The target is Cas2 from Planctomycetota, a CRISPR-associated endoribonuclease. The binding site is a largely hydrophobic face of its beta strands, bordered by loops and a few charged residues.

Target sequence: MRSLILIAYDISDDKRRTKIFQQLKGFGEAIQYSLFQCKLTGTERAKLRAELWEQIDHSKDRIVMIDIGPEQGRAALALDAFGQPMVDSSAHQGMLIV

Starting design, an 88-residue helical minibinder: SKEEEKKRAKKAEKQIDRTLKYFEKMQKYLKKKYPDSGEEYDKKFDKLAKELKKIIKSGDFSDPEVLQKARKLLISLAFALFDRAASN

The two are predicted to dock like this:
Amino acid sequence: MRSLILIAYDISDDKRRTKIFQQLKGFGEAIQYSLFQCKLTGTERAKLRAELWEQIDHSKDRIVMIDIGPEQGRAALALDAFGQPMVDSSAHQGMLIV
Amino acid sequence: SKEEEKKRAKKAEKQIDRTLKYFEKMQKYLKKKYPDSGEEYDKKFDKLAKELKKIIKSGDFSDPEVLQKARKLLISLAFALFDRAASN
Repeated sequence: MRSLILIAYDISDDKRRTKIFQQLKGFGEAIQYSLFQCKLTGTERAKLRAELWEQIDHSKDRIVMIDIGPEQGRAALALDAFGQPMVDSSAHQGMLIV
Repeated sequence: SKEEEKKRAKKAEKQIDRTLKYFEKMQKYLKKKYPDSGEEYDKKFDKLAKELKKIIKSGDFSDPEVLQKARKLLISLAFALFDRAASN
């Protein structure tokens, strides 16, 4: 089953930002340069998360993956974010558990 | 053609409005899940959402500056949600 995933990012390095933009074009449509809308299965979402995690600088970059579910569905939505302020040691992998 | 431009502007407006509604659902979920924190980010979200709603109501989405402003507001809303979630 596919979920609607919104991806916003703030990447400090220009080359890294361009690579992430081009990668995201393989998964969905840009609403604008730093905001994508993707329809993903759980497997595709996990693959994309892993690929983005490997590419970002976890001390400088921010990526938010927002699972907003099916258009007709409702339910608790999981907020999934990469990149964390350095002051929170619980976020050492750049993943935010929500 | 002018009709094609009007169709594209309307599609963009609908997409932006739908995305705003999804972000509002996310804010409601976060407020329910974490009711004792994040008020400053909720206030920031509410201010930005109000501004975007004004643009959706009265803005001309065939104007590239209006479209760009609406999209920048969507990005700011997404990061306000992130900041609220990260504060927990």

All structures here are computed, so read every effect on binding as a prediction.

Trial 1 makes M26F, R71M, F79I and A86M. Met26 rests on target Ile66, Leu77 and Leu79, Arg71 on target Ile31 and Gln32, and Phe79 on target Ala8, Tyr9, Asp10, Arg62 and Val64; Ala86 makes no steady contact. Predicted affinity decreases, and no reliable pose emerges. Isoleucine may cover too little of Phe79's broad patch, though any edit could be responsible.

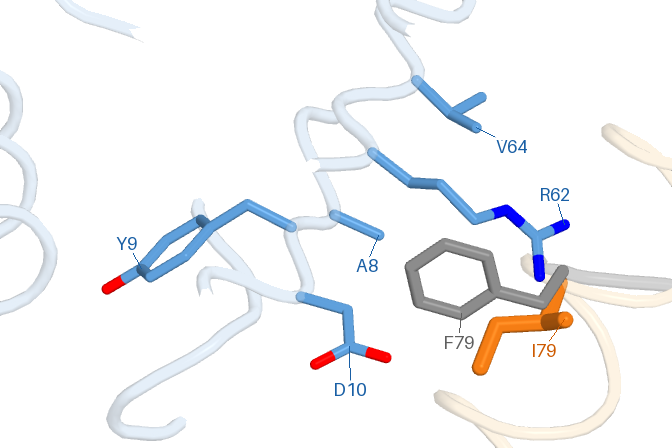
F79I, overlaid on the earlier pose, near target Ala8, Arg62 and Val64 (old side chain gray, new orange, target blue). Only one of the repeated predictions is pictured each time, with dashes for its possible hydrogen bonds; the text follows the consensus of the predictions, so the two can differ.

Trial 2 combines Y29L, L74V, F79L and D83Q. Tyr29 and Leu74 lack steady contacts, Phe79 covers its patch, and Asp83 forms a salt bridge with target Arg62. The set is computed to be unfavorable. Its placement is uncertain, plausibly because it gives up both a ring and a charge beside that arginine.

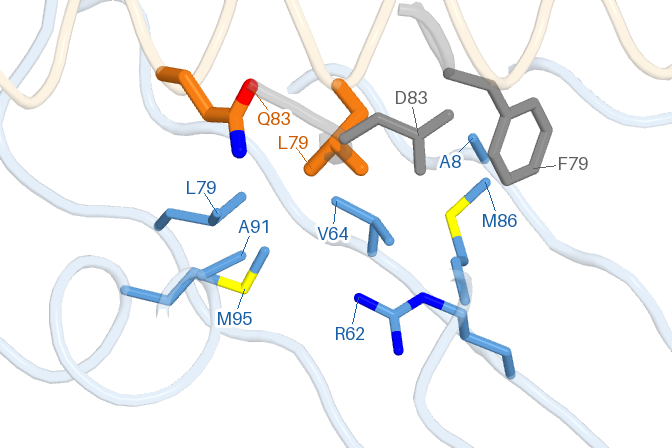
F79L and D83Q near target Ala8, Arg62 and Val64.

Trial 3 tests T19V, Y34G, Q68L and I75L. Thr19 contacts target Leu6, Tyr34 holds nothing steadily, Gln68 grazes target Gln32, and Ile75 sits against target Gln32, Ser34 and Leu35. Predicted affinity is essentially unchanged. In a shifted pose, Val19 keeps target Leu6, Leu75 meets target Ala8 and Ser34, and Gly34 and Leu68 lie free. Similar-sized replacements seem tolerated at 19 and 75.

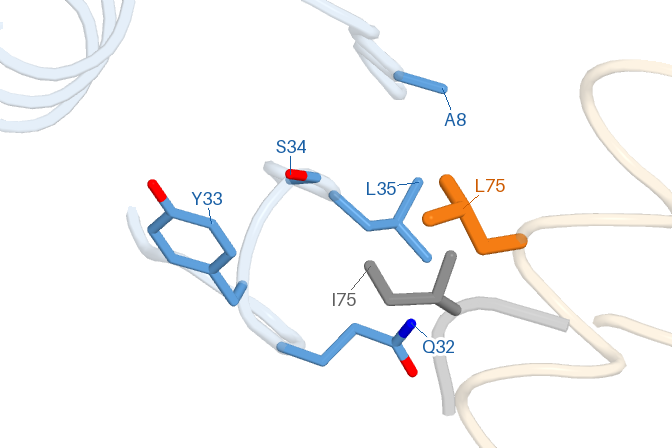
I75L near target Ala8, Ser34 and Leu35.

Trial 4 pairs F23Y with F79L. Phe23 leans on target Ile66, and Phe79 spans the patch around target Val64. Predicted affinity falls, with no dependable pose. A hydroxyl at 23 may suit its nonpolar surroundings poorly, or the ring at 79 may be missed.

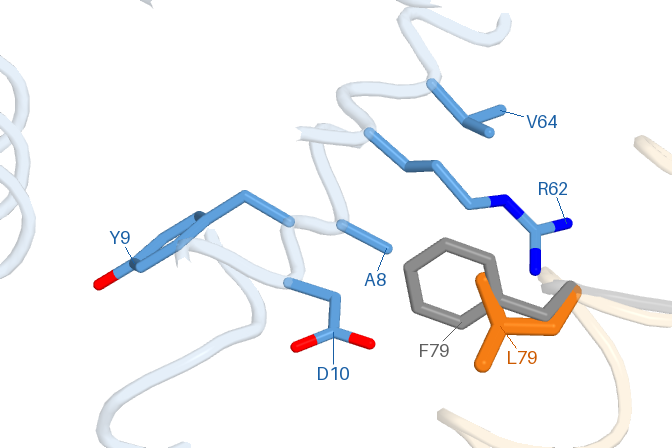
F79L, overlaid on the earlier pose, near target Ala8, Arg62 and Val64.

Trial 5 introduces R18F, Y22R, R71G and F82A. Arg18 brushes target Glu71, Tyr22 contacts target Ile68, Arg71 lies on target Ile31 and Gln32, and Phe82 on target Val64, Ala81 and Leu96. Predicted affinity increases greatly, and this becomes the running best.

The binder repositions. Phe18 packs against target Ile68 and Glu71, while Arg22 keeps target Ile68 and hydrogen-bonds to the backbone of target Pro70 and Glu71. Gly71 only skims the surface, Ala82 retains target Val64, and Lys11 gains a salt bridge to target Glu29. Less bulk on helix 3 may let the binder settle while helix 1 grips the loop, but the four contributions cannot be separated.

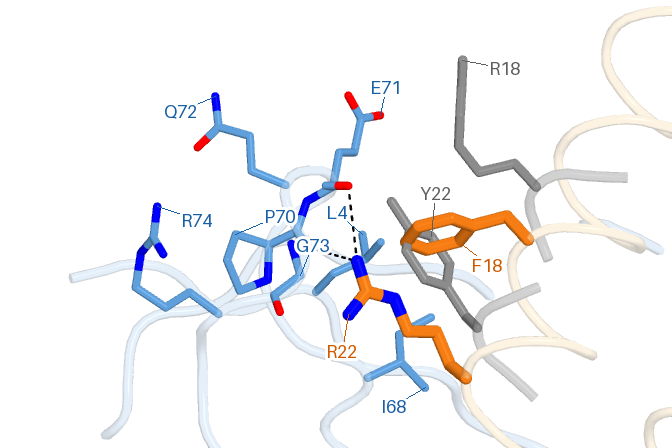
Y22R and R18F near target Ile68, Pro70 and Glu71.

Trial 6 applies T19Q, R22W, G71Y and A86D. Thr19 touches target Leu6, Arg22 holds the target's loop backbone, Gly71 skims target Gln32 and Leu35, and Ala86 grazes target His92. The combination is computed to be strongly unfavorable and cannot be placed with confidence. Tryptophan cannot reproduce arginine's hydrogen bonding, and tyrosine may crowd position 71.

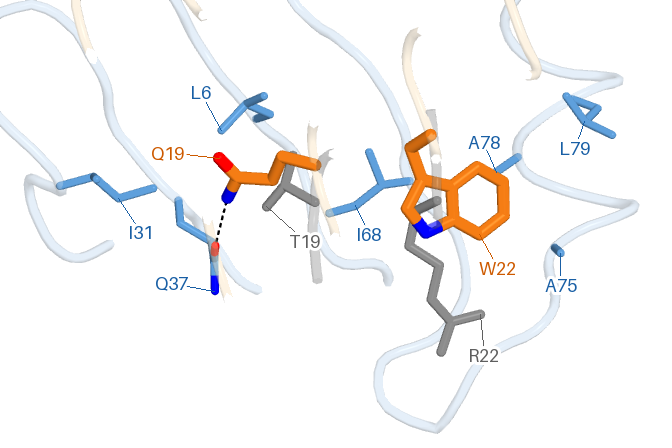
R22W and T19Q near target Leu6, Ile31 and Ile68.

Trial 7 makes Q15A, F18S, F79R and D83F. Gln15 lightly touches target Glu29, Ile31 and Gln37, Phe18 covers target Ile68 and Glu71, and Phe79 and Asp83 both engage target Arg62. Predicted affinity decreases sharply, leaving no trustworthy pose. Likely costs include two lost rings and a positive charge beside that arginine, now stripped of its acidic partner.

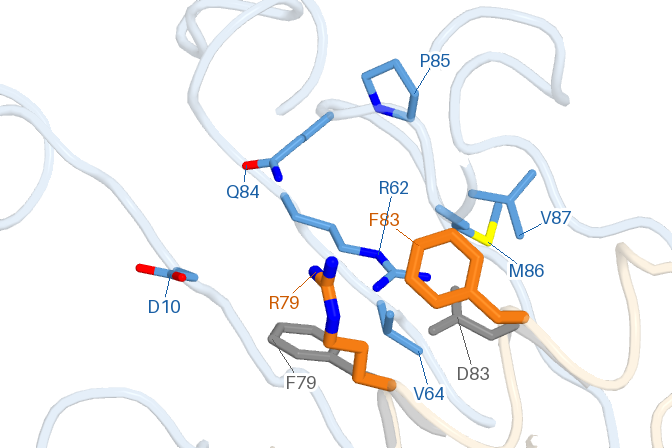
F79R and D83F, overlaid on the earlier pose, near target Asp10, Arg62 and Val64.

Trial 8 tests L67F and F79H. Leu67 just reaches target Ile31, while Phe79 fills its usual patch. The pair is computed to be unfavorable. Phe67 packs against target Ile31, but His79 keeps only target Arg62 and Val64, losing Ala8, Tyr9 and Asp10. A smaller, more polar ring probably fills this surface less well.

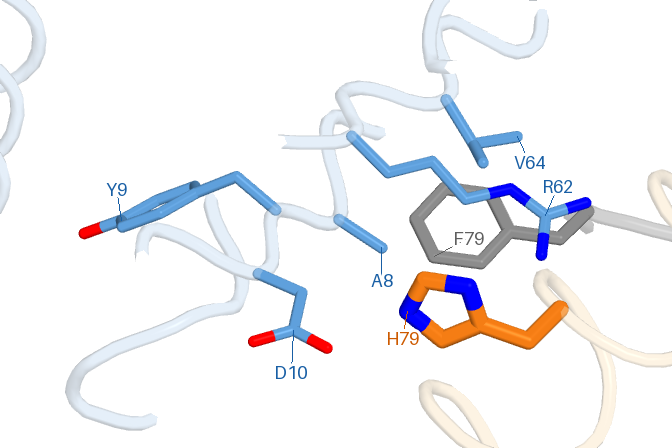
F79H near target Ala8, Tyr9, Asp10, Arg62 and Val64.

Trial 9 combines F18S, M26Y, L67H and A82S. Phe18 rests on target Ile68 and Glu71, Met26 on target Ile66 and Leu79, and Ala82 on target Val64; Leu67 brushes target Ile31. Predicted affinity decreases. The pose moves, Ser18 loses contact, Tyr26 keeps only target Ile66, His67 stays marginal, and Thr19 leaves target Leu6. Ser82 adds a hydrogen bond to target Arg62, apparently too little to offset the lost hydrophobic packing.

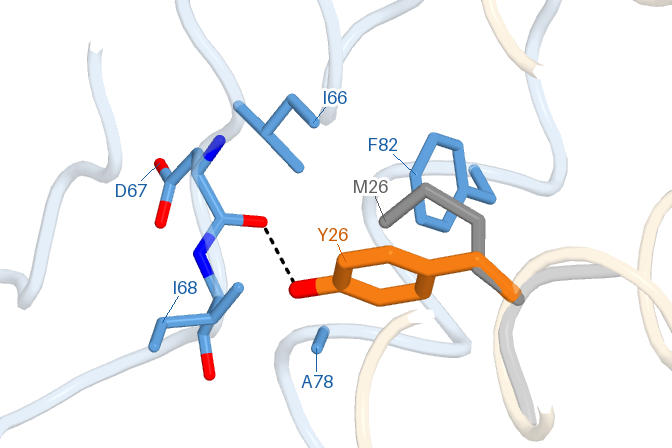
M26Y, with the old binder overlaid on the new pose, near target Ile66, Ile68 and Ala78.

Trial 10 pairs L81K with D83N. Leu81 grazes target Leu79, and Asp83 pairs with target Arg62. A large drop in predicted affinity follows, without a credible pose. Asparagine keeps aspartate's shape but not its charge, which points to the salt bridge, although lysine beside a hydrophobic surface could also hurt.

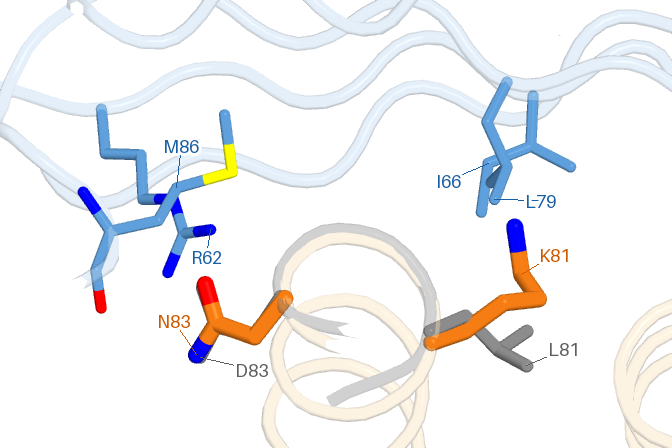
D83N and L81K, overlaid on the earlier pose, near target Arg62 and Leu79.

Trial 11 introduces Y29R and Q68D. Tyr29 makes slight contact with target Val98, as Gln68 does with target Gln32. The pair is computed to be favorable and joins the running best. Arg29 hydrogen-bonds to the backbone of target Ala75 and Ala76 and lies along target Leu77 and Val98. Asp68 hydrogen-bonds to target Gln32, and Phe23 gains target Ile68. Firmer contacts at two marginal positions may explain the gain, though neither edit is tested alone.

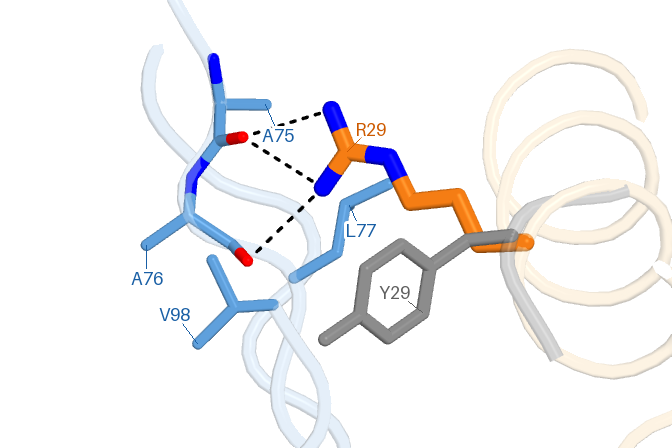
Y29R near target Ala75, Ala76, Leu77 and Val98.

Trial 12 makes R29K and L67K. Arg29 bonds to the backbone of target Ala75 and Ala76, and Leu67 skims target Ile31. Predicted affinity holds about level, so the running best stands. Lys29 keeps only target Val98, and Lys67 has no steady partner. Arg29's hydrogen bonds therefore look dispensable; a long, positive side chain may suffice.

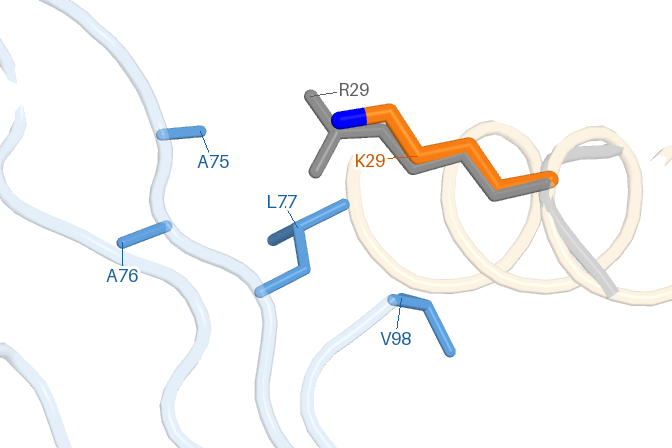
R29K near target Ala75, Ala76, Leu77 and Val98.

Trial 13 tests K25E, Y41Q, I75V and S76K. Lys25 lies on target Leu77, Tyr41 grazes target Val87, Ile75 contacts target Ala8, Ser34 and Leu35, and Ser76 is free. The set is computed to be roughly neutral. Glu25 and Val75 preserve their contacts, while Gln41 and Lys76 make no steady ones. Position 25 probably packs through its carbon chain, whatever its charge.

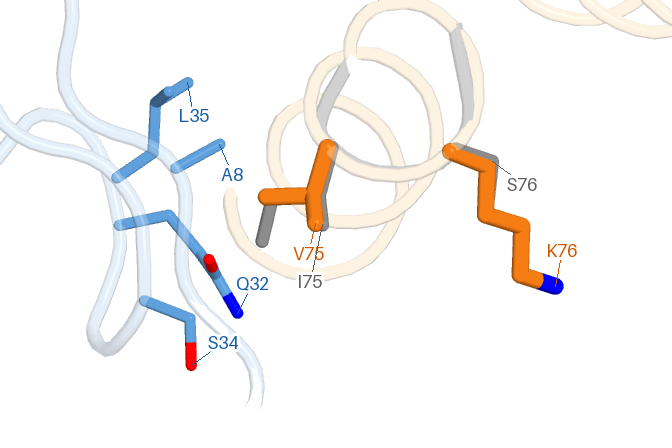
I75V and S76K near target Ala8, Ser34 and Leu35.

Trial 14 applies Q15E and G71R. Gln15 brushes target Glu29, Ile31 and Gln37, and Gly71 skims target Gln32 and Leu35. Predicted affinity goes down. Arg71 packs on target Ile31 and Gln32 and bonds to the former's backbone, but Glu15 disengages. Elsewhere, Lys11 loses target Glu29, Arg29 loses target Ala76, and Ile75 loses target Ala8. The restored bulk may unseat the binder, or Glu15 may repel target Glu29.

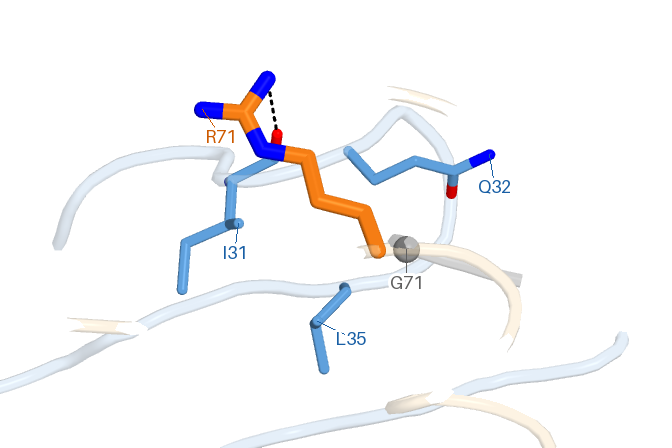
G71R near target Ile31, Gln32 and Leu35.

Trial 15 pairs A82G with N88M. Ala82 sits on target Val64, and Asn88 has no steady contact. These edits are computed to be unfavorable. Met88 reaches target Leu96 and Phe79's backbone bonds to target Arg62, but Gly82 gives up target Val64 and Arg29 loses target Ala76. Alanine's methyl may matter both for packing and for helix stability.

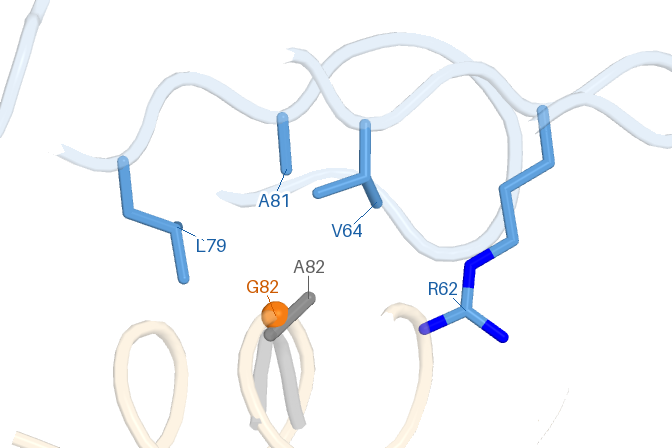
A82G near target Arg62, Val64, Leu79 and Ala81.

Trial 16 makes F18W and R22F. Phe18 contacts target Leu4, Ile68 and Glu71, while Arg22 bonds to the backbone of target Ile68, Pro70 and Glu71. Predicted affinity decreases steeply. Trp18 retains only target Ile68, and Phe22 packs on target Ile66, Ile68 and Leu77 without hydrogen bonds. Phe23 also loses target Ile68, and Arg29 its backbone bonds. Added hydrophobic bulk seems a poor substitute for polar anchoring to this loop.

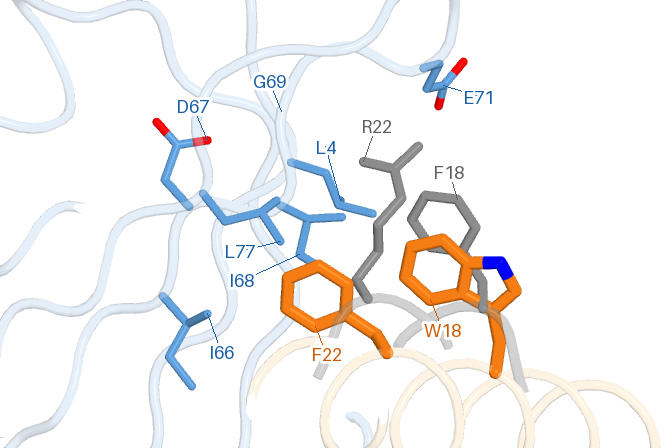
R22F and F18W near target Leu4, Ile68, Glu71 and Leu77.

The overall best design comes from trial 11 and carries R18F, Y22R, Y29R, Q68D, R71G and F82A. Its predicted affinity is far above the start's, and its interface is modeled with confidence.

Final sequence: SKEEEKKRAKKAEKQIDFTLKRFEKMQKRLKKKYPDSGEEYDKKFDKLAKELKKIIKSGDFSDPEVLDKAGKLLISLAFALADRAASN

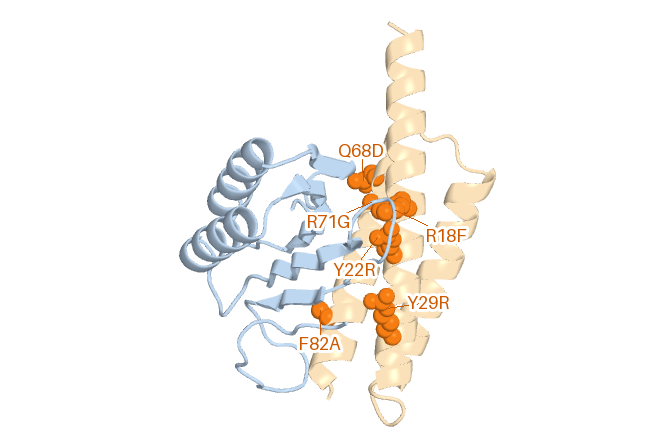
The final complex, with the target pale blue, the binder pale orange and side chains that differ from the start as orange spheres.

On binder helix 1, the predictions favor Phe18, Phe23 and Met26 over the target's hydrophobic Leu4, Leu6, Ile66, Ile68 and Leu79, with Arg22 bonding to the backbone around target Pro70. Position 29 accepts arginine or lysine, and Lys11 supplies a salt bridge to target Glu29.

On helix 3, they favor Phe79 across the target patch from Ala8 to Val64 and a negative Asp83 against target Arg62. Around these belong an aliphatic residue at 75, glycine at 71, alanine at 82 and possibly aspartate at 68, facing target Gln32.

The predictions advise against replacing Phe79, removing the charge at 83, putting aromatics at 22 or 26, adding bulk at 71, and using serine or tryptophan at 18. Since every trial changes several residues, these preferences are inferences, firmest where the pattern recurs, as at 79 and 83.